# Changing a minibinder against a MarR family regulator

Our target is a MarR family DNA-binding transcriptional regulator from Pseudomonadota.

Target sequence: MEAFFFGYQAFTAKPDEMLARRGLSRVHHRILFFIARYPGLSVKELLGYLGVSKQALSTPLRQLVEMRLVQSVTAEDDKRKRLLGFTAEGAKLEQALRREQARILQRVFAETGEQAVEGWLAVNRALSAGRLAGGEED

Starting binder sequence: MSLEIIRISKEQFDALDKDHDEYYPDEIGPVPAGNEETGEYAYLLWVPLDPEDPESFTYFAVPMTKEEFDEAIRELEAER

Backbone model:
């Protein structure tokens, strides 16, 4: 468990610093990640991916919109639906965060080698599949 | 007359919020909410409680009349 804790802390250190300069935190990074991953994402879908209450999402999403990093538009075919996307500045920020994470991973992957990377992927896929499957086994 | 802000439980909050969440699932800010079966209408608010738990809140309601609720909904829809 220590490896997950300290590894995650090291992996997020530079992105967290970049976000903190703008008054933003890890929850904002998670929002930016899902908007980048799923173009045209609705607010309801974002809640589902984040796994948080609407109360917990309300303030950080509003902050990103007020800072003109994210834009929220009403869908043309359903006025009750709000679709999320980046502004030009939001896209630049998300790309910079992603670049820093890729830079850290590239360095670590080069130091640890292909077998370690494959093992790391296998462990994380197993963890996320168990969460998504919601399976119970005695 | 002074505005009255009432502390409510999460269960009371969810009961008032149910229909709004169904009709406006993408509106996640502070909202006018109500239950036509009980005739209870309120503006729903929340405040973070524990900084170490991002899912912890204290919930509040500002009671309103049905007429005030209908106007608040019209304003919400006009801003879209």

Every structure and outcome we discuss is a model's prediction, untested by experiment.

## Asparagine in place of Asp21, phenylalanine in place of Tyr24

The calculation disfavors this design relative to the starting binder, which remains our baseline. Originally, Asp21 in the binder's first helix forms a salt bridge with target Lys54, and Tyr24, in the following loop, rests against target Arg80. The changes remove a charge and a hydroxyl, and the model no longer places the binder reliably. Either could be responsible.

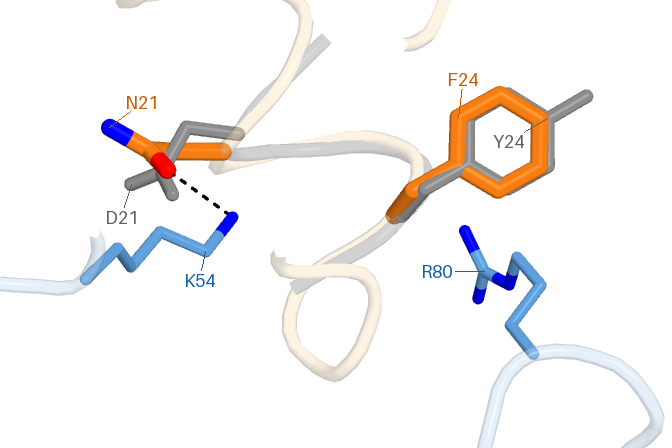
Asparagine in place of Asp21 and phenylalanine in place of Tyr24, near target Lys54 and Arg80, with old side chains gray, new ones orange and target residues blue. In every panel, a dashed line is a polar contact in that particular model; the text follows the consensus of the predictions, so the two can differ.

## Valine in place of Asp17, aspartate in place of Pro25, proline in place of Glu27, tyrosine in place of Trp46

This set is disfavored, and we discard it. In the baseline, the binder's Asp17 and Glu27 pair with target Lys54 and Arg82, Pro25 touches target Lys44, and Trp46 meets target Gln55. The new complex is uncertain, perhaps because both salt-bridging acids go while the loop's prolines are rearranged.

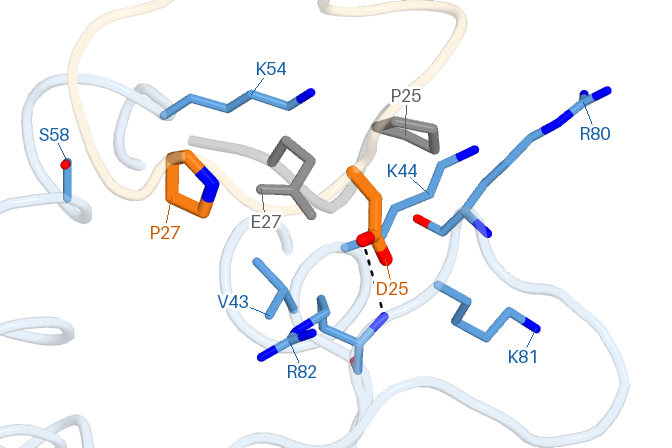
Aspartate in place of Pro25 and proline in place of Glu27, with target residues including Lys44 and Arg82.

## Tyrosine in place of Asp17, lysine in place of Tyr23, glutamate in place of Pro54, tyrosine in place of Phe69

Here the calculation prefers the baseline. Of these binder residues, only Asp17 has a firm contact, its salt bridge to target Lys54. Tyr23 and Pro54 graze the target, and Phe69 has no consistent partner. No dependable complex emerges. Trading an acid for a ring and adding a lysine may both suit this basic surface poorly.

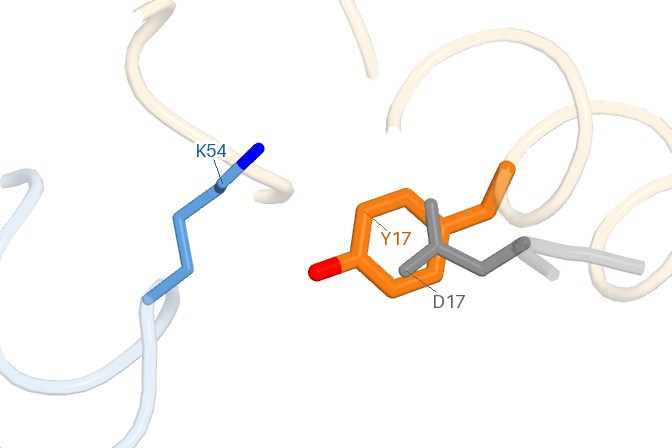
Tyrosine in place of Asp17, beside target Lys54.

## Serine in place of Glu79

The calculation is essentially indifferent, so we keep the baseline. Neither side chain steadily touches the target from this spot near the binder's C-terminus. Elsewhere, binder Glu22 and Pro25 gain contacts with target Arg80, and Ile28 reaches target Leu61, while Asp21 loses its salt bridge. These shifts may offset one another.

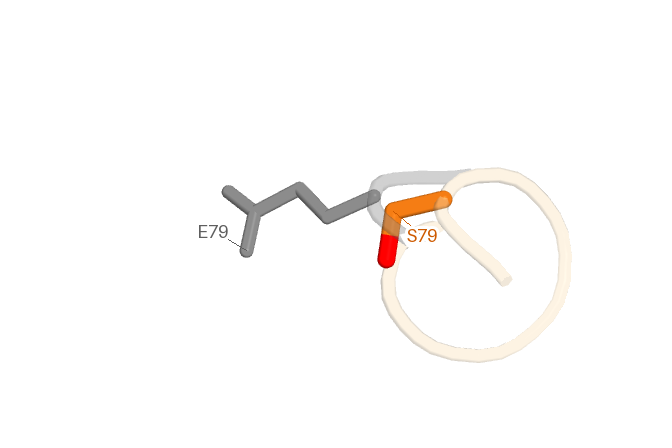
Serine in place of Glu79, with no target residue close enough to draw.

## Tyrosine in place of Glu27, aspartate in place of Ile28

This pair is disfavored and set aside. In the baseline, the binder's Ile28 nestles among target Val43, Lys54, Leu57 and Ser58, with its backbone hydrogen-bonded to Ser58. Aspartate would put a charge into that largely nonpolar patch, while tyrosine cannot reproduce Glu27's salt bridge to target Arg82. Either might explain why the binder's position becomes doubtful.

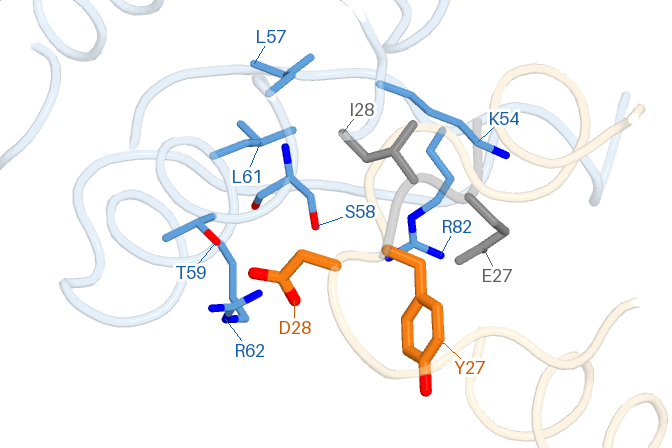
Aspartate in place of Ile28 and tyrosine in place of Glu27, laid onto the earlier pose near target Lys54, Leu57, Ser58 and Arg82.

## Glutamine in place of Tyr23, methionine in place of Pro25, alanine in place of Asp26, glutamine in place of Trp46

The calculation disfavors the combination, leaving the baseline as it is. The binder's Asp26 lies against target Val43, Lys81 and Arg82 and hydrogen-bonds to the backbone of target Lys44 and Arg82. Alanine has no side-chain oxygens for such bonds. But with three ring-shaped residues also replaced, we cannot pin the unreliable complex on one change.

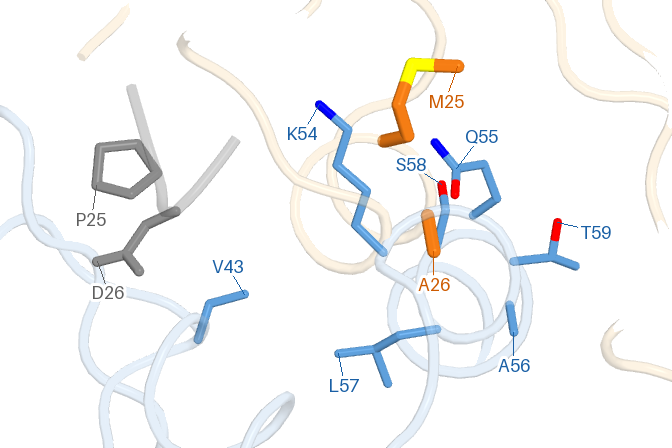
Alanine in place of Asp26 and methionine in place of Pro25, laid onto the earlier pose with target residues including Val43 and Lys54.

## Threonine in place of Trp46, aspartate in place of Arg80

These changes are disfavored, and we drop them. The binder's terminal Arg80 hydrogen-bonds to the backbone of target Lys79 and Arg80, but sits near the like charge of target Arg82. Aspartate could relieve that repulsion, though it has far less reach. Meanwhile threonine removes the broad ring that the binder's second strand offers target Gln55. The model finds no convincing arrangement.

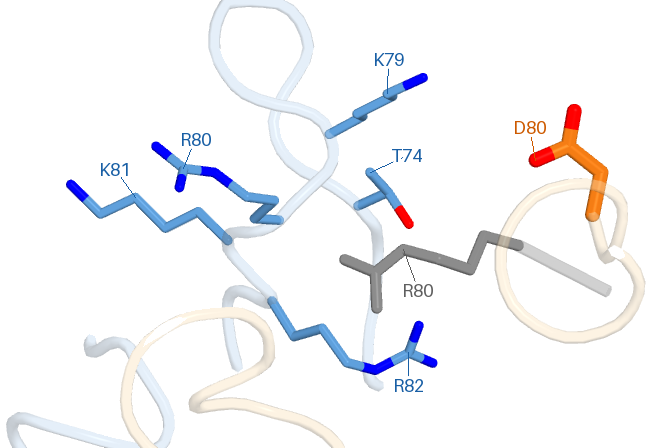
Aspartate in place of binder Arg80, laid onto the earlier pose near target Thr74, Lys79, Arg80 and Arg82.

## Phenylalanine in place of Asp26

On its own, this change is disfavored, so aspartate stays. Where the baseline hydrogen-bonds to the backbone of target Lys44 and Arg82, we now have a bulky, nonpolar ring and no trustworthy complex. The site probably needs a compact hydrogen-bond acceptor.

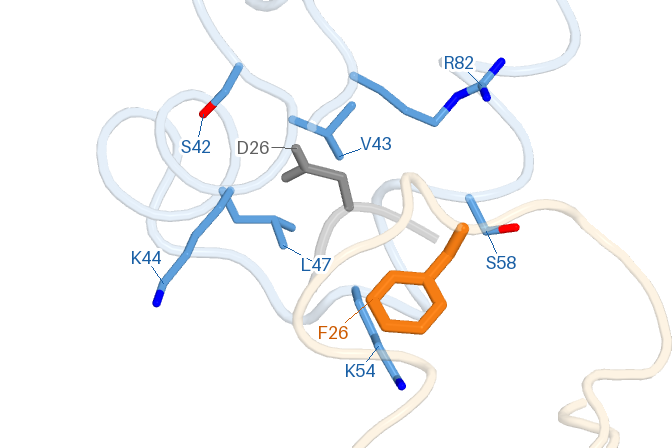
Phenylalanine in place of Asp26, laid onto the earlier pose near target Val43, Lys44 and Arg82.

## Leucine in place of Tyr23, valine in place of Glu55

The baseline is favored over this design. Binder Glu55, in a loop between strands, touches target Val52 and hydrogen-bonds to both the side chain and backbone of target Ser53. Valine's side chain cannot do that, which may be why the docking becomes uncertain. Losing Tyr23, despite its marginal contact, could also matter.

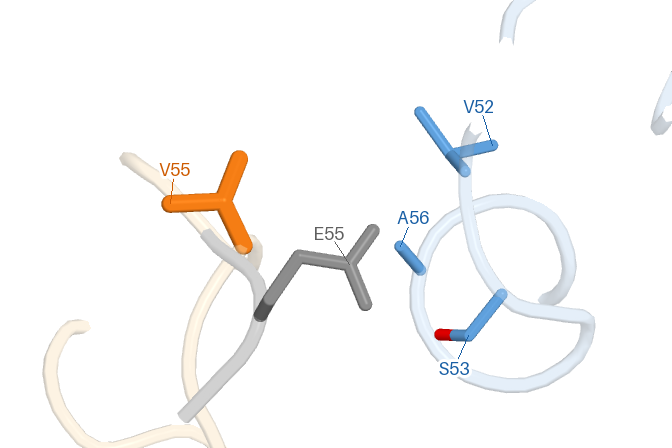
Valine in place of Glu55, near target Val52, Ser53 and Ala56.

## Glutamine in place of Phe13, glutamate in place of Asp21, glycine in place of Asp26, asparagine in place of Pro30

The calculation disfavors this group, and none of it is kept. Glutamate preserves the charge facing target Lys54, but the binder gives up Phe13's ring against target Gln55 and Asp26's side chain altogether. Adding glycine and removing Pro30 may also loosen the loop. The resulting placement is too doubtful to separate these effects.

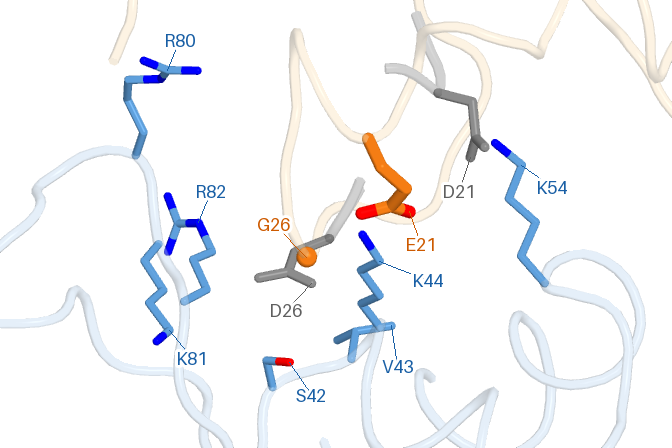
Glycine in place of Asp26 and glutamate in place of Asp21, near target Lys44, Lys54 and Arg82.

## Serine in place of Asp21, serine in place of Glu79

This pair is favored by the calculation and becomes the baseline. Binder Ser21 makes a hydrogen bond to target Lys54 where there was a salt bridge, and the backbone of binder Tyr23 now bonds to target Arg80. Ser79 still has no steady partner. Since Ser79 alone made little difference, we can infer that Ser21 contributes, by itself or in combination. Position 21 apparently does not need a charge.

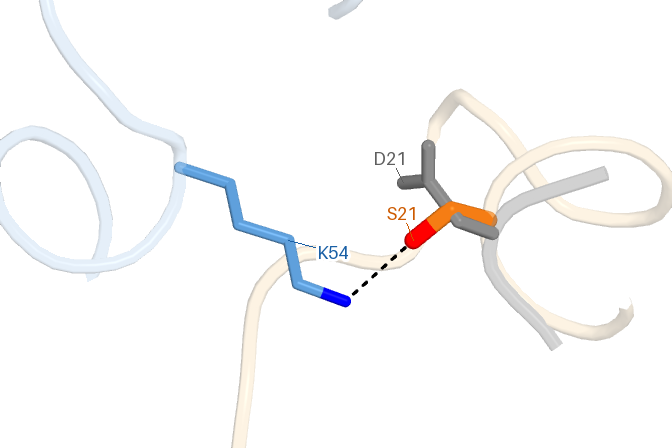
Serine in place of Asp21, beside target Lys54.

## Phenylalanine in place of His20

The calculation strongly favors this change, and we carry it forward. Yet neither ring, in the binder's first helix, steadily touches the target. Binder Ile28 does gain contact with target Leu61, but we saw that earlier without any benefit, so the contacts do not explain the gain. Phenylalanine may improve the binder's own packing.

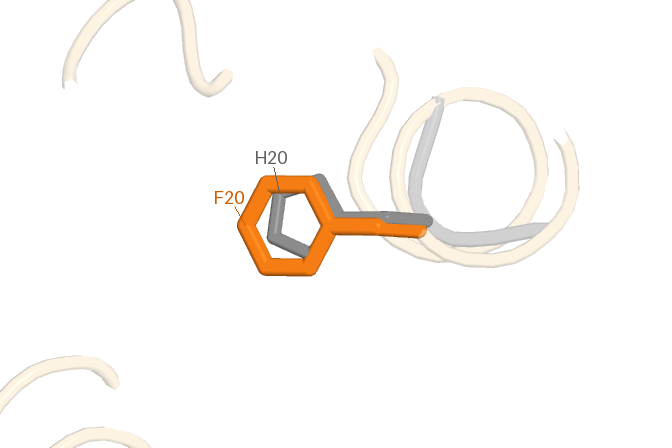
Phenylalanine in place of His20, with no target residue close enough to draw.

## Aspartate in place of Glu27, threonine in place of Ile28

This design is strongly disfavored, and the baseline stands. The changes look conservative, but aspartate shortens the binder's reach toward target Arg82, and threonine brings a hydroxyl to the patch around target Val43, Leu57 and Leu61. The model cannot settle on a complex, suggesting that length, polarity or both matter here.

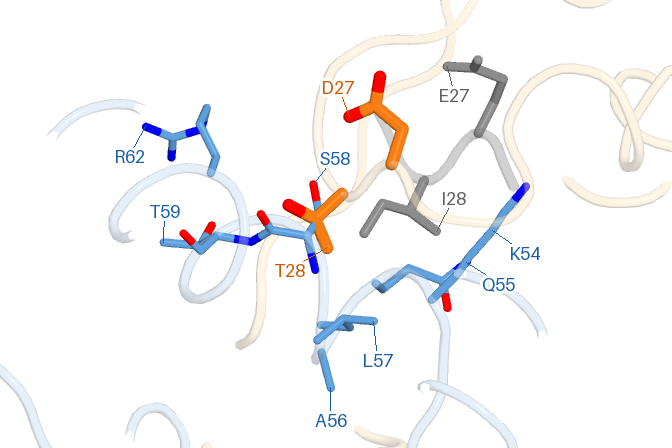
Threonine in place of Ile28 and aspartate in place of Glu27, laid onto the earlier pose with target residues including Lys54, Leu57 and Ser58.

## Glutamate in place of Gln12

The added charge is disfavored, so we keep glutamine. Neither residue makes a lasting target contact from the binder's first helix, and the interface offers no explanation. A basic binding site evidently does not reward every extra acid.

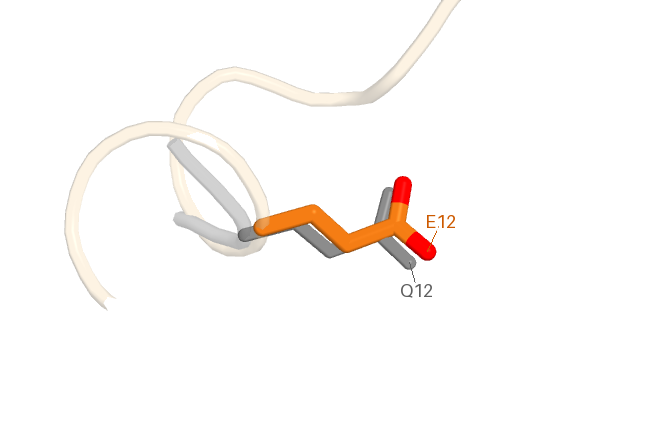
Glutamate in place of Gln12, with no target residue close enough to draw.

## Phenylalanine in place of Asp17, aspartate in place of Glu55

The calculation comes down heavily against this pair, which we discard. Phenylalanine cannot form the binder's salt bridge to target Lys54, and aspartate may be too short for Glu55's hydrogen bonds to target Ser53. With both altered, no credible complex appears, and their shares of the loss remain unknown.

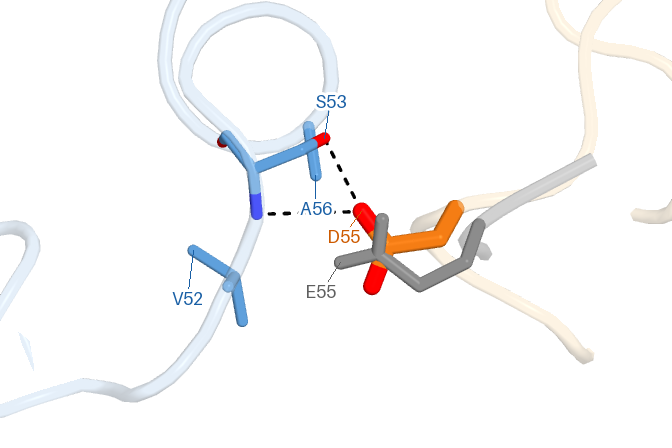
Aspartate in place of Glu55, near target Val52, Ser53 and Ala56.

## Leucine in place of Ile28

Even this isomer is strongly disfavored, and isoleucine stays. Leucine keeps the backbone bond to target Ser58 and most of the packing, losing only target Leu61. Binder Phe13 and Ser21 even regain contacts with target Gln55 and Lys54. The contacts hardly account for so large a drop. Perhaps the loop prefers a side chain that branches next to the backbone, as isoleucine does.

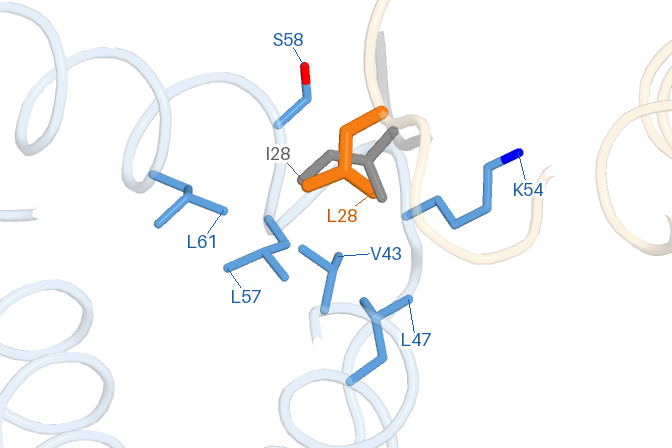
Leucine in place of Ile28, among target Val43, Leu47, Lys54, Leu57, Ser58 and Leu61.

## Glutamate in place of Ala15, valine in place of Ile28, glutamate in place of Val47, serine in place of Arg80

This combination is favored and becomes our baseline. Binder Val28 keeps isoleucine's branching, its packing against target Lys54 and Ser58, and the backbone bond, but no longer reaches target Val43, Leu57 or Leu61. Neither new glutamate steadily contacts the target. Binder Arg80 lay against target Thr74, Lys79 and Arg82, whereas serine only brushes Thr74. A more negative binder may complement this basic site, although no single change can take the credit.

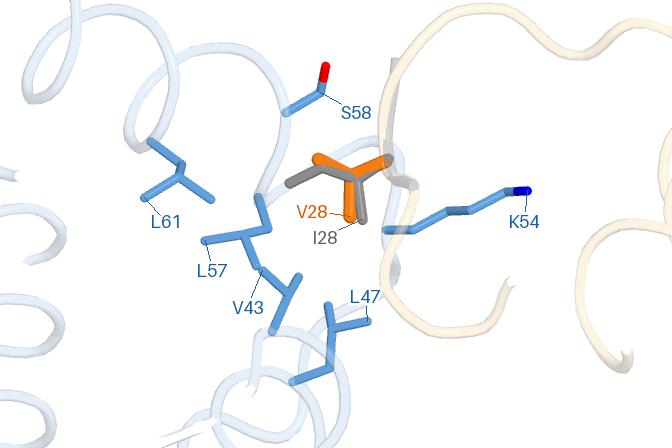
Valine in place of Ile28, near target Val43, Leu47, Lys54, Leu57, Ser58 and Leu61.

## Arginine in place of Asp26

Reversing this charge is strongly disfavored, and we retain aspartate. The hydrogen bonds to the target backbone disappear, and the arginine ends up near positively charged target Arg82. The binder shifts: its Tyr23 and Tyr24 leave target Arg80, Tyr24 moves to target Val43, and Pro25 leaves target Lys44. As with phenylalanine, a large side chain unable to accept hydrogen bonds seems to remove an anchor.

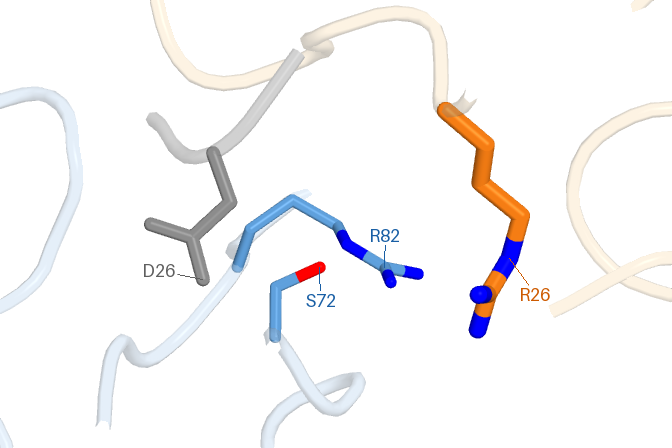
Arginine in place of Asp26, with the old binder laid onto the new pose near target Ser72 and Arg82.

## What this target wants from a binder

Our best design carries Glu15, Phe20, Ser21, Val28, Glu47, Ser79 and Ser80. The calculation strongly favors it over the start and models its interface with confidence.

Final binder sequence: MSLEIIRISKEQFDELDKDFSEYYPDEVGPVPAGNEETGEYAYLLWEPLDPEDPESFTYFAVPMTKEEFDEAIRELEASS

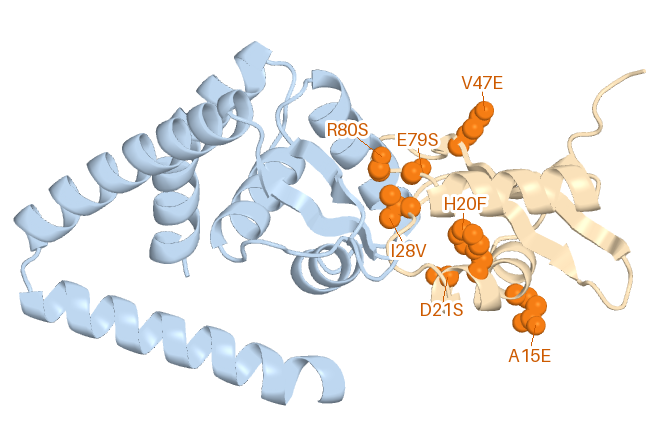
The whole final complex, with the target pale blue, the binder pale orange and side chains that differ from the start as orange spheres.

The predictions favor well-placed acids on the binder. Asp26 has the clearest support, bonding to the backbone of target Lys44 and Arg82. Asp17 pairs with target Lys54, Glu27 with target Arg82, and Glu55 with target Ser53, though those three were only changed alongside others.

At binder position 28, against target Lys54 and Ser58, they favor a nonpolar residue branched next to the backbone: isoleucine or valine.

Rings supply much of the remaining modelled interface. Binder Tyr23 and Tyr24 meet target Arg80, Pro25 meets target Lys44, and Trp46, Phe57 and Tyr59 gather around target Gln55. The backbone of binder Leu76 and Ser79 adds hydrogen bonds to target Arg82 and Thr74. Phe20 is strongly favored without a steady contact, so positions beyond the interface deserve attention.

The predictions advise against bulk or positive charge at binder position 26, leucine at 28 and glutamate at 12. More tentatively, they discourage polar residues at 28 and shortening or removing the acids at 17, 27 and 55.